Researcher: The surface our nanobody covers on the target, a fungal acylphosphatase from leotiomyceta, combines glycine-rich loops, acidic side chains and the ends of helices.

The target sequence is: MSKRIAFTVSGEVQGVSYRYFAKKKADGYGLIGWVRNTDDEKVTGEVQGPSSEISKFVEDLNQGPSAAKVSGVEQKELDVKSEGKEEGGFNVVK

The starting nanobody is: QVQLQESGGGLVQPGGSLRLSCAASGTTVSSTRMGWYRQAPGKERELVASIGTRGYTFYAESVEGRFTISRDNVKNTLYLQMNSLKPEDTAMYYCRDFYSDSWGQGTQVTVSS

In silico complex, binder last:
């Protein structure tokens, strides 16, 4: 079953290549969406695809890249984006 | 309802080529992310290649440069061109529609001398 979630990652997660870590993982799972840094020193984004792949992606978000210290990952389920409205891939945005 | 049917598998010698096809109904191959997976005996299914609605492609490191994913929107068919095949490419190959999370029944590829 396909789903879409918003995620917010807390901890020491900016300046440690977290967004590119997330993109690499999402690409490898075939997930679409986006990720960015927030003004309050978190990482946030949205991801869509099969729920089993999203679960693996969230496990990776909790781990983070080696330089990160992840303190939490919050999730919120969103409506899936339909044909022609979804991202073409997983993008790092500013 | 989405239905996916793979074809084009078979027995081939190392170094050979095959083209897999995945005929789709109930979805449009250009309107969803589509992918090819493979599963060797005793292993988990792994993503081999995917293509997004805007043509963004992804390839597993083990197949990059040898395999090409593509689609024909008129025939509503997804393809996987497999060149320079190796024995480790032996697996059941499946197509997947990521939006509906639908799978085909698979087509066997066997690379053996």
């Amino acid at each position: 079953m396909s789903k879409r979630i918003a995620f917010t990652v807390s901890g020491e997660v900016q300046g440690v290549s977290y967004r590119y870590f997330a993109k690499k993982k999402a690409d490898g799972y075939g997930l679409i969406g986006w990720v960015r840094n927030t003004d309050d020193e978190k990482v946030t984004g949205e991801v869509q695809g099969p729920s089993s792949e999203i679960s693996k992606f969230v496990e990776d978000l909790n781990q983070g890249p080696s330089a990160a210290k992840v303190s939490g990952v919050e999730q919120k389920e969103l409506d899936v984006k339909s044909e022609g409205k979804e991202e073409g891939g997983f993008n790092v945005v500013k | 309802q989405v239905q996916l049917q793979e074809s084009g598998g078979g027995l081939v010698q190392p170094g050979g080529s095959l083209r897999l096809s995945c005929a789709a109904s109930g979805t449009t191959v250009s309107s969803t992310r589509m992918g090819w997976y493979r599963q060797a005996p005793g292993k988990e299914r792994e993503l081999v290649a995917s293509i997004g609605t805007r043509g963004y492609t992804f390839y597993a490191e083990s197949v990059e440069g040898r395999f090409t994913i593509s689609r024909d929107n008129v025939k509503n068919t997804l393809y996987l061109q497999m060149n320079s095949l190796k024995p480790e490419d032996t697996a059941m190959y499946y197509c997947r529609d990521f939006y509906s999370d639908s799978w085909g029944q698979g087509t066997q590829v066997t690379v053996s001398s």

How does the binder sit there?

Modeller: All structures and outcomes here come from a prediction model, so real binding may differ. Numbering is sequential along each chain, with no antibody scheme. In CDR1, binder R33 lies against target G30 and I32 and hydrogen-bonds to the G88 backbone. CDR2 reaches target D27, G28 and G88. CDR3 gathers around target P50, with binder R96 forming a salt bridge to target E53 and binder Y99 bonding through its backbone to target S2.

Researcher: What do T32Y in CDR1 and F98V in CDR3 do together?

Modeller: The candidate is a far poorer predicted binder, with no reliable placement on the target. Binder T32 has no lasting contact, while F98 rests on target G30 and P50. Valine may be too short, or tyrosine too bulky; the pair cannot tell us which.

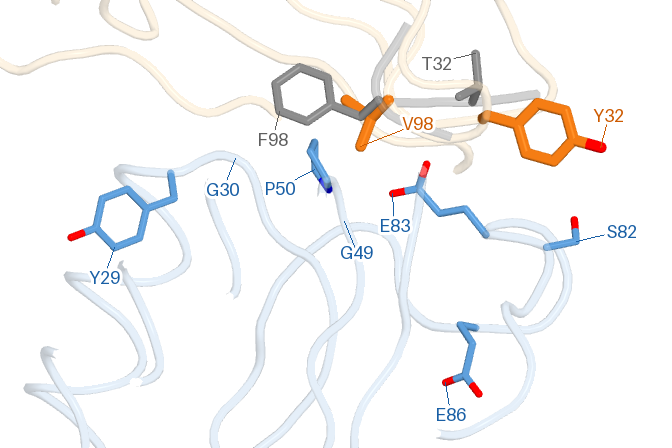
F98V and T32Y near target G30, P50 and E83, with old side chains gray, new ones orange and target residues blue. Here and below, any dashes link polar atoms that lie close in one sampled model; some don't hold up in repeat predictions, and the text doesn't count them.

Researcher: And F58H in CDR2 with D101N in CDR3?

Modeller: Predicted binding is essentially unchanged, though the pose differs. Binder F58 lies on target D27 and G28, whereas the more polar histidine hydrogen-bonds to K23 and touches G88. Binder N101 loses the aspartate's contact with target P50. The starting design stays the current lead.

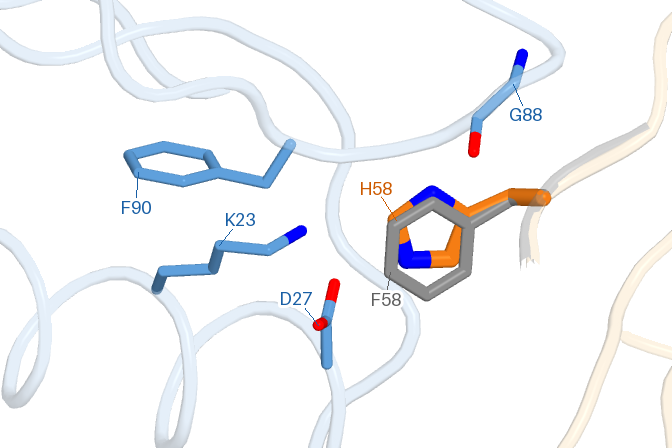
F58H near target K23, D27 and G88, with the old binder laid onto the new pose.

Researcher: What about F98L and S100T, both in CDR3?

Modeller: This candidate is predicted to bind more tightly and becomes the current lead. Leucine keeps a hydrophobic contact with target P50, gives up G30 and gains a backbone hydrogen bond to S2. Binder T100 grazes target M1, where serine has no steady partner. The loop may settle better against the target's N-terminus, but either swap could be responsible.

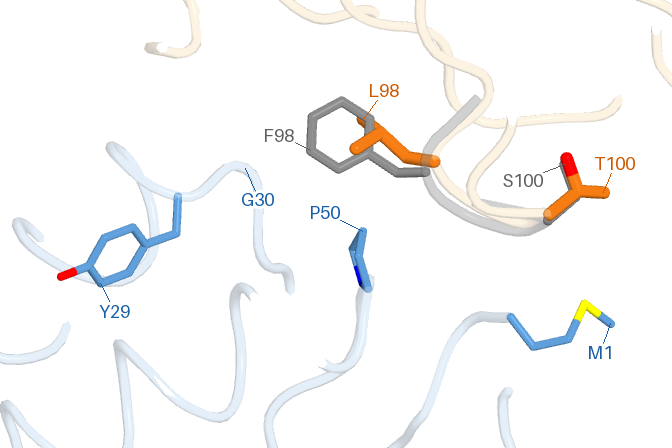
F98L and S100T beside target M1, G30 and P50.

Researcher: How does T53S in CDR2 fare?

Modeller: Predicted binding is improved, and the swap joins the current lead. Threonine hydrogen-bonds to the backbone of target G84, while serine only brushes G84 and E86. Binder Y99 gains contact with target E83. Losing a methyl group may let the loops settle, though the contacts do not clearly explain the gain.

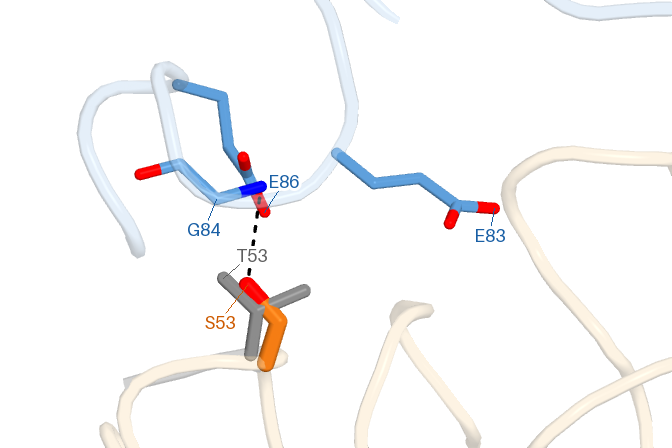
T53S beside target E83, G84 and E86.

Researcher: Suppose we combine S31Y and R33K in CDR1, Y56N in CDR2 and Y99P in CDR3.

Modeller: That is far inferior by the score, and no dependable pose emerges. In the current lead, binder S31 skims target E83, R33 bonds to the G30 backbone, Y56 covers G88 and Y99 pairs backbones with S2. Lysine offers fewer hydrogen-bond donors than arginine, and proline lacks a backbone NH, but no swap can be singled out.

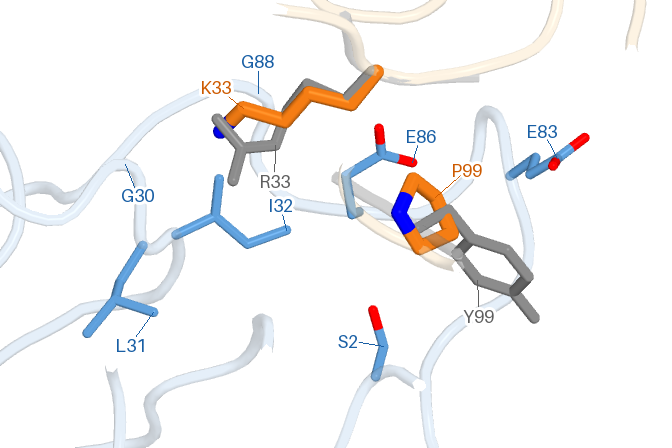
Y99P and R33K near target S2, G30 and I32, with the variant laid onto the earlier pose.

Researcher: What if L98F alone restores the CDR3 phenylalanine?

Modeller: It is predicted to bind more weakly, so leucine stays. The ring keeps target S2 and P50 and adds G30, while binder R33 moves its hydrogen bond from target G30 to G88. The larger ring may compete with the arginine for G30 in this setting.

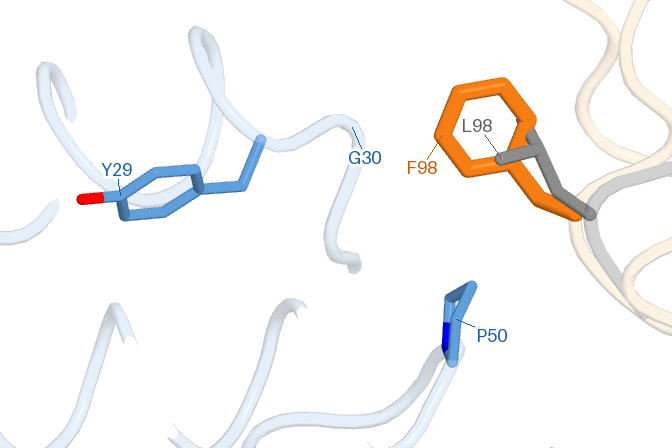
L98F beside target Y29, G30 and P50.

Researcher: How about R54V in CDR2 with D101F in CDR3?

Modeller: Predicted binding is sharply reduced, and the model cannot settle on a complex. Binder R54 bonds to the backbone of target E86, which a valine side chain cannot do. Binder D101 sits against target P50, where phenylalanine may be too large. Either could contribute.

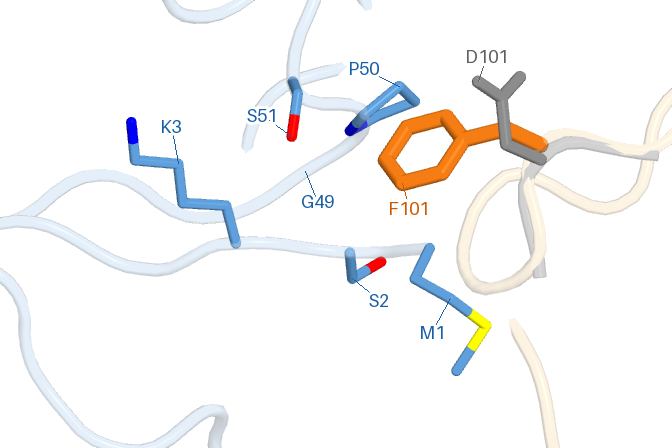
D101F near target S2, G49 and P50, with the variant laid onto the earlier pose.

Researcher: Take R33Y in CDR1, S53K and R54Y in CDR2, and R96V in CDR3.

Modeller: The result is a much poorer predicted binder, without a credible pose. The departing arginines bond to the backbones of target G30 and E86 and form the salt bridge with E53. Lysine also puts a long chain where binder S53 skims target G84 and E86. Losing so much positive charge plausibly suits this acidic surface badly.

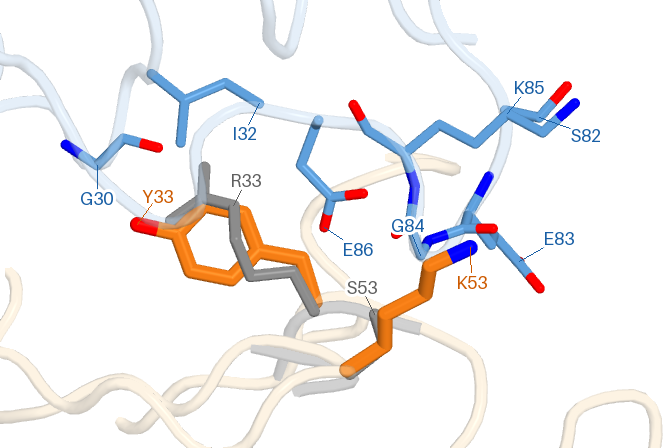
R33Y and S53K near target G30, G84 and E86, with the variant laid onto the earlier pose.

Researcher: What does T32I in CDR1 do by itself?

Modeller: It leaves predicted binding about level and is not kept. Isoleucine lies against target E83, which threonine hardly reaches. Binder R33 switches from target G30 to G88, binder R54 gains a bond to the E87 backbone, and binder Y56 leaves G88. The gains and losses seem to cancel.

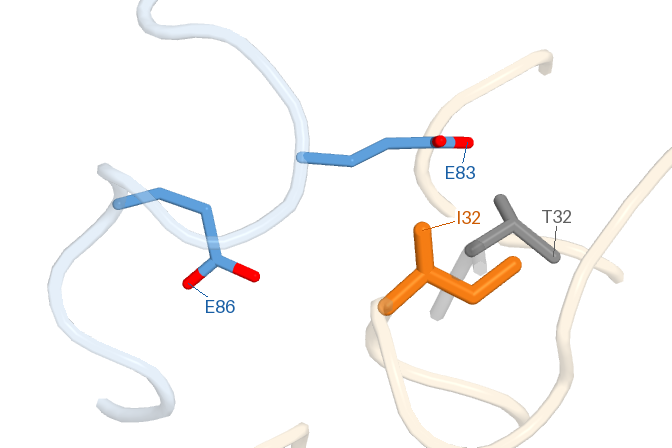
T32I beside target E83 and E86.

Researcher: And R54Y with F58N, both in CDR2?

Modeller: This candidate is predicted to bind far more weakly. Binder Y54 meets target E87 in place of the arginine's E86, and N58 trades ring packing on D27 for hydrogen bonds to K23 and D27. The pose shifts, and binder R96 loses target P50 and its E53 salt bridge. The new polar contacts apparently do not repay that loss.

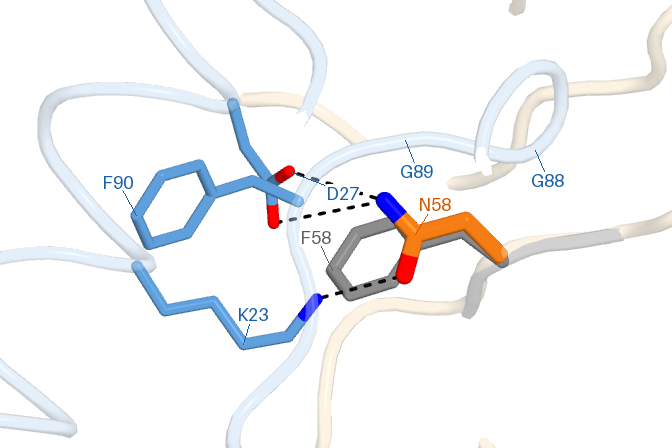
F58N near target K23, D27 and G88, with the old binder laid onto the new pose.

Researcher: What if R54Y is paired with Y99P in CDR3?

Modeller: Predicted binding holds about steady, and the current lead stands. Binder Y54 exchanges the E86 bond for packing on target G84 and K85. Proline retains a backbone bond to target S2 but loses the backbone pairing and the contacts with V80 and E83. Binder R33 gains a salt bridge to E83, perhaps compensating. Neither swap necessarily disrupts the complex, then, which casts suspicion on F58N in the previous candidate.

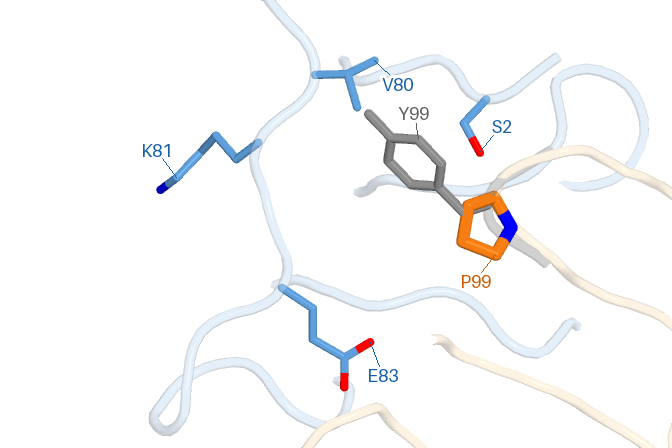
Y99P beside target S2, V80 and E83.

Researcher: What happens with just R33L in CDR1?

Modeller: Predicted binding is greatly reduced, with no trustworthy pose. Arginine rests on target I32 and donates a hydrogen bond to the G30 backbone. Leucine could offer packing but neither that bond nor the charge, so the polar tip probably matters.

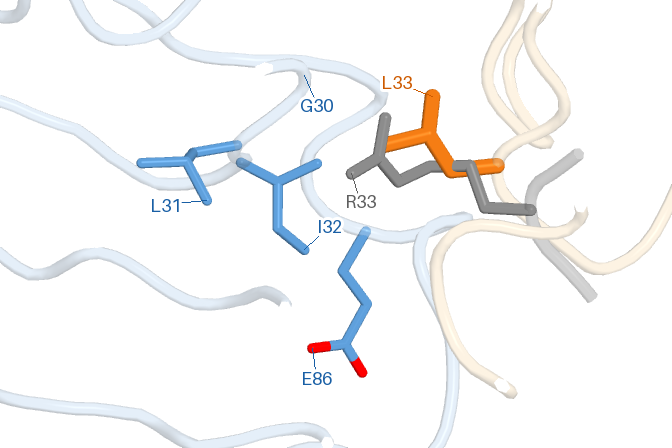
R33L beside target G30, I32 and E86.

Researcher: How do F58Y in CDR2 and Y99F in CDR3 fare?

Modeller: The pair is superior by the score and makes the new current lead. Binder Y58 stays on target D27. Binder F99 keeps the backbone bonds to target S2 and the E83 contact, and packs on S2 in place of V80. Binder T100 now pairs backbones with target M1. A closer fit to the N-terminus may explain the gain, though neither swap is isolated.

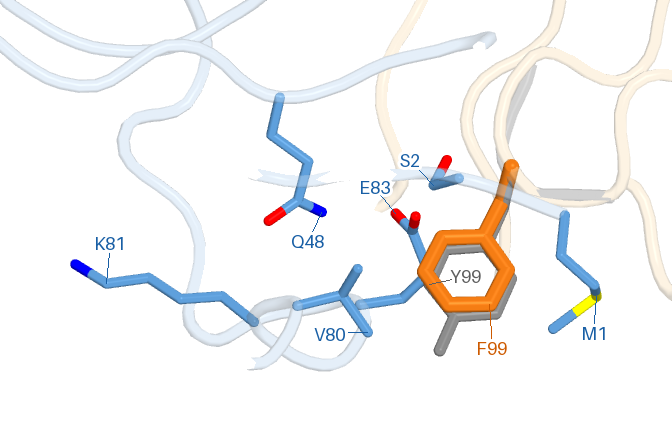
Y99F beside target M1, S2, V80 and E83.

Researcher: Consider S31A, T32G and R33D in CDR1, plus L98S in CDR3.

Modeller: That candidate is a far poorer predicted binder and has no convincing placement. Binder S31 and T32 only graze target E83, but R33 holds I32 and the G88 backbone, and L98 covers P50. Aspartate brings negative charge to an acidic patch, serine removes hydrophobic bulk and glycine may loosen the loop. Their shares are unknown.

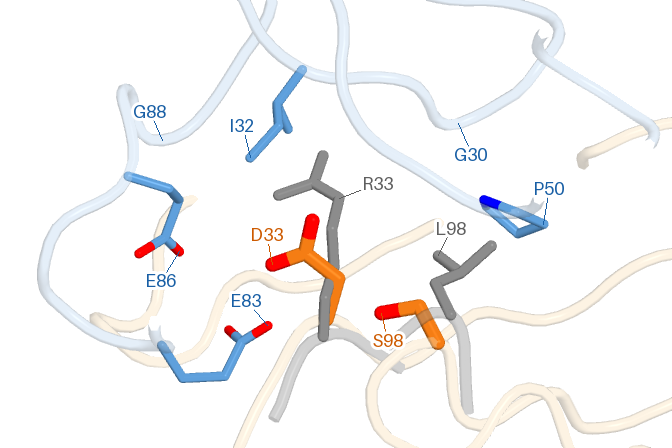
R33D and L98S near target I32, P50 and G88, with the variant laid onto the earlier pose.

Researcher: And a small polar residue in CDR1, with R33S alone?

Modeller: It is predicted to bind much more weakly, again with no reliable pose. Serine can hydrogen-bond, but is probably too short to span target I32 and the G88 backbone. Alongside the leucine result, this suggests the position needs arginine's combination of reach and polar, charged tip.

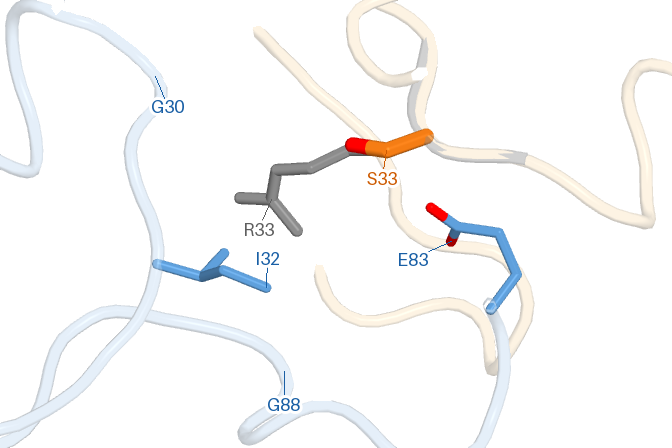
R33S near target G30, I32 and G88, with the variant laid onto the earlier pose.

Researcher: What about Y58F in CDR2 together with L98F in CDR3?

Modeller: Predicted binding is heavily reduced. Binder F58 adds target G28 to its D27 contact, F98 adds G30 to P50, and binder S31 settles on E83. These added contacts do not explain the drop.

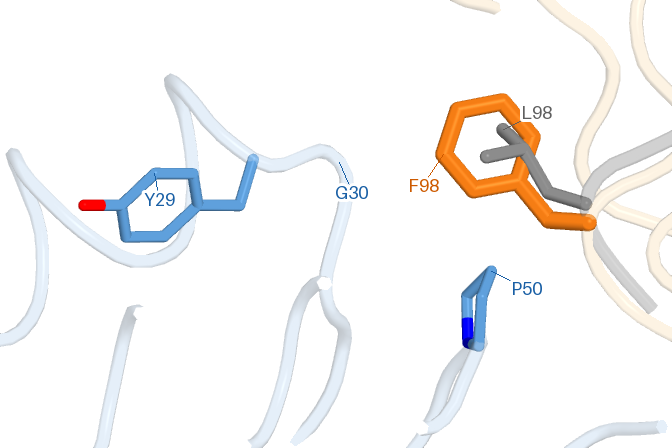
L98F, from the paired swap, beside target Y29, G30 and P50.

Researcher: And L98F alone on the current lead?

Modeller: It is far inferior by the score, so this swap could account for the previous drop. The ring again adds target G30 while keeping P50 and S2, but binder T100 loses its backbone pairing with target M1. The extra bulk may disturb CDR3 here, although that loss is not seen with the paired swap.

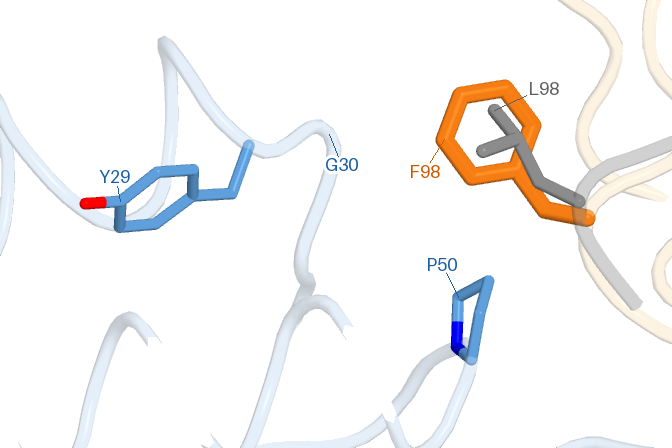
L98F alone beside target Y29, G30 and P50.

Researcher: What does Y56Q in CDR2 do?

Modeller: It gives a poorer predicted binder and is not carried forward. Both side chains lie on target G88. A flat ring may cover the glycine better than a flexible glutamine that finds no hydrogen bond here.

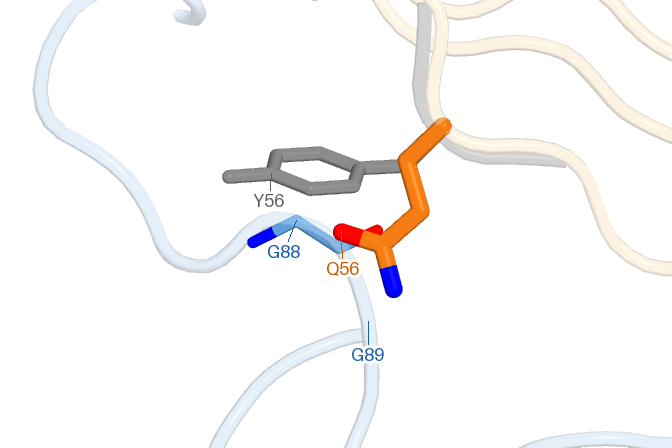
Y56Q beside target G88 and G89.

Researcher: Suppose T32I in CDR1, Y56Q and Y58F in CDR2, and L98F in CDR3 come together.

Modeller: Predicted binding is improved, and this becomes the current lead. Binder I32 rests on target E83, and binder S31 pairs backbones with G84. Glutamine now hydrogen-bonds to the target E87 backbone as well as covering G88. Binder F58 and F98 add target G28 and G30, while binder R33 leaves target I32 and F99 stops packing on S2.

Y58F with L98F is strongly unfavorable without the other swaps, Y56Q alone is unfavorable, and T32I is neutral on an earlier lead. The benefit therefore seems to be cooperative, perhaps because a firmer hold on the target's E83 to G88 loop accommodates the rings.

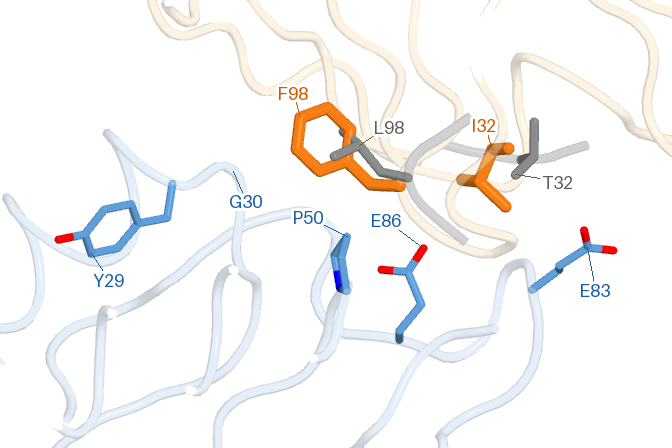
L98F and T32I beside target G30, P50, E83 and E86.

Researcher: Which design is best overall?

Modeller: That one, which is predicted to bind far more tightly than the start and has a confidently modelled interface. It carries T32I, T53S, Y56Q, Y99F and S100T, with positions 58 and 98 back at phenylalanine.

Its sequence is: QVQLQESGGGLVQPGGSLRLSCAASGTTVSSIRMGWYRQAPGKERELVASIGSRGQTFYAESVEGRFTISRDNVKNTLYLQMNSLKPEDTAMYYCRDFFTDSWGQGTQVTVSS

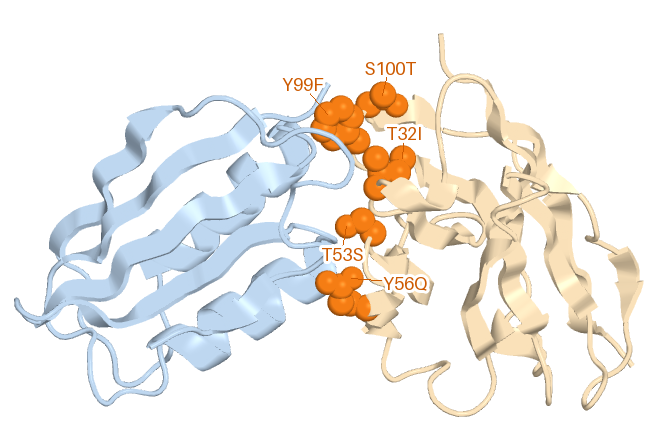
The whole final complex, with the target pale blue, the binder pale orange and side chains that differ from the start as orange spheres.

Researcher: So what does this target want from a binder?

Modeller: The predictions favor arginine at binder position 33, reaching the exposed backbone of target G30 or G88. They also appear to favor keeping binder R96 paired with target E53, although it is never swapped alone.

In CDR3, they favor a hydrophobic residue at 98 on target P50: leucine in the earlier leads, phenylalanine when accompanied by binder I32, Q56 and F58. Binder F99 and T100 suit backbone pairing with target S2 and M1. In CDR2, they favor a ring at 58 over target D27 and a small serine at 53. The target's E83 to G88 loop is best met by binder I32 packing and hydrogen bonds from S31, S53, R54 and Q56, though position 54 can tolerate tyrosine in some settings.

They disfavor replacing R33, and combinations that strip out arginines, shrink 98 to valine or serine, or pull R96 from its salt bridge. Swaps at 32, 56 and 98 are best judged together, since their predicted effects depend on the rest of the binder.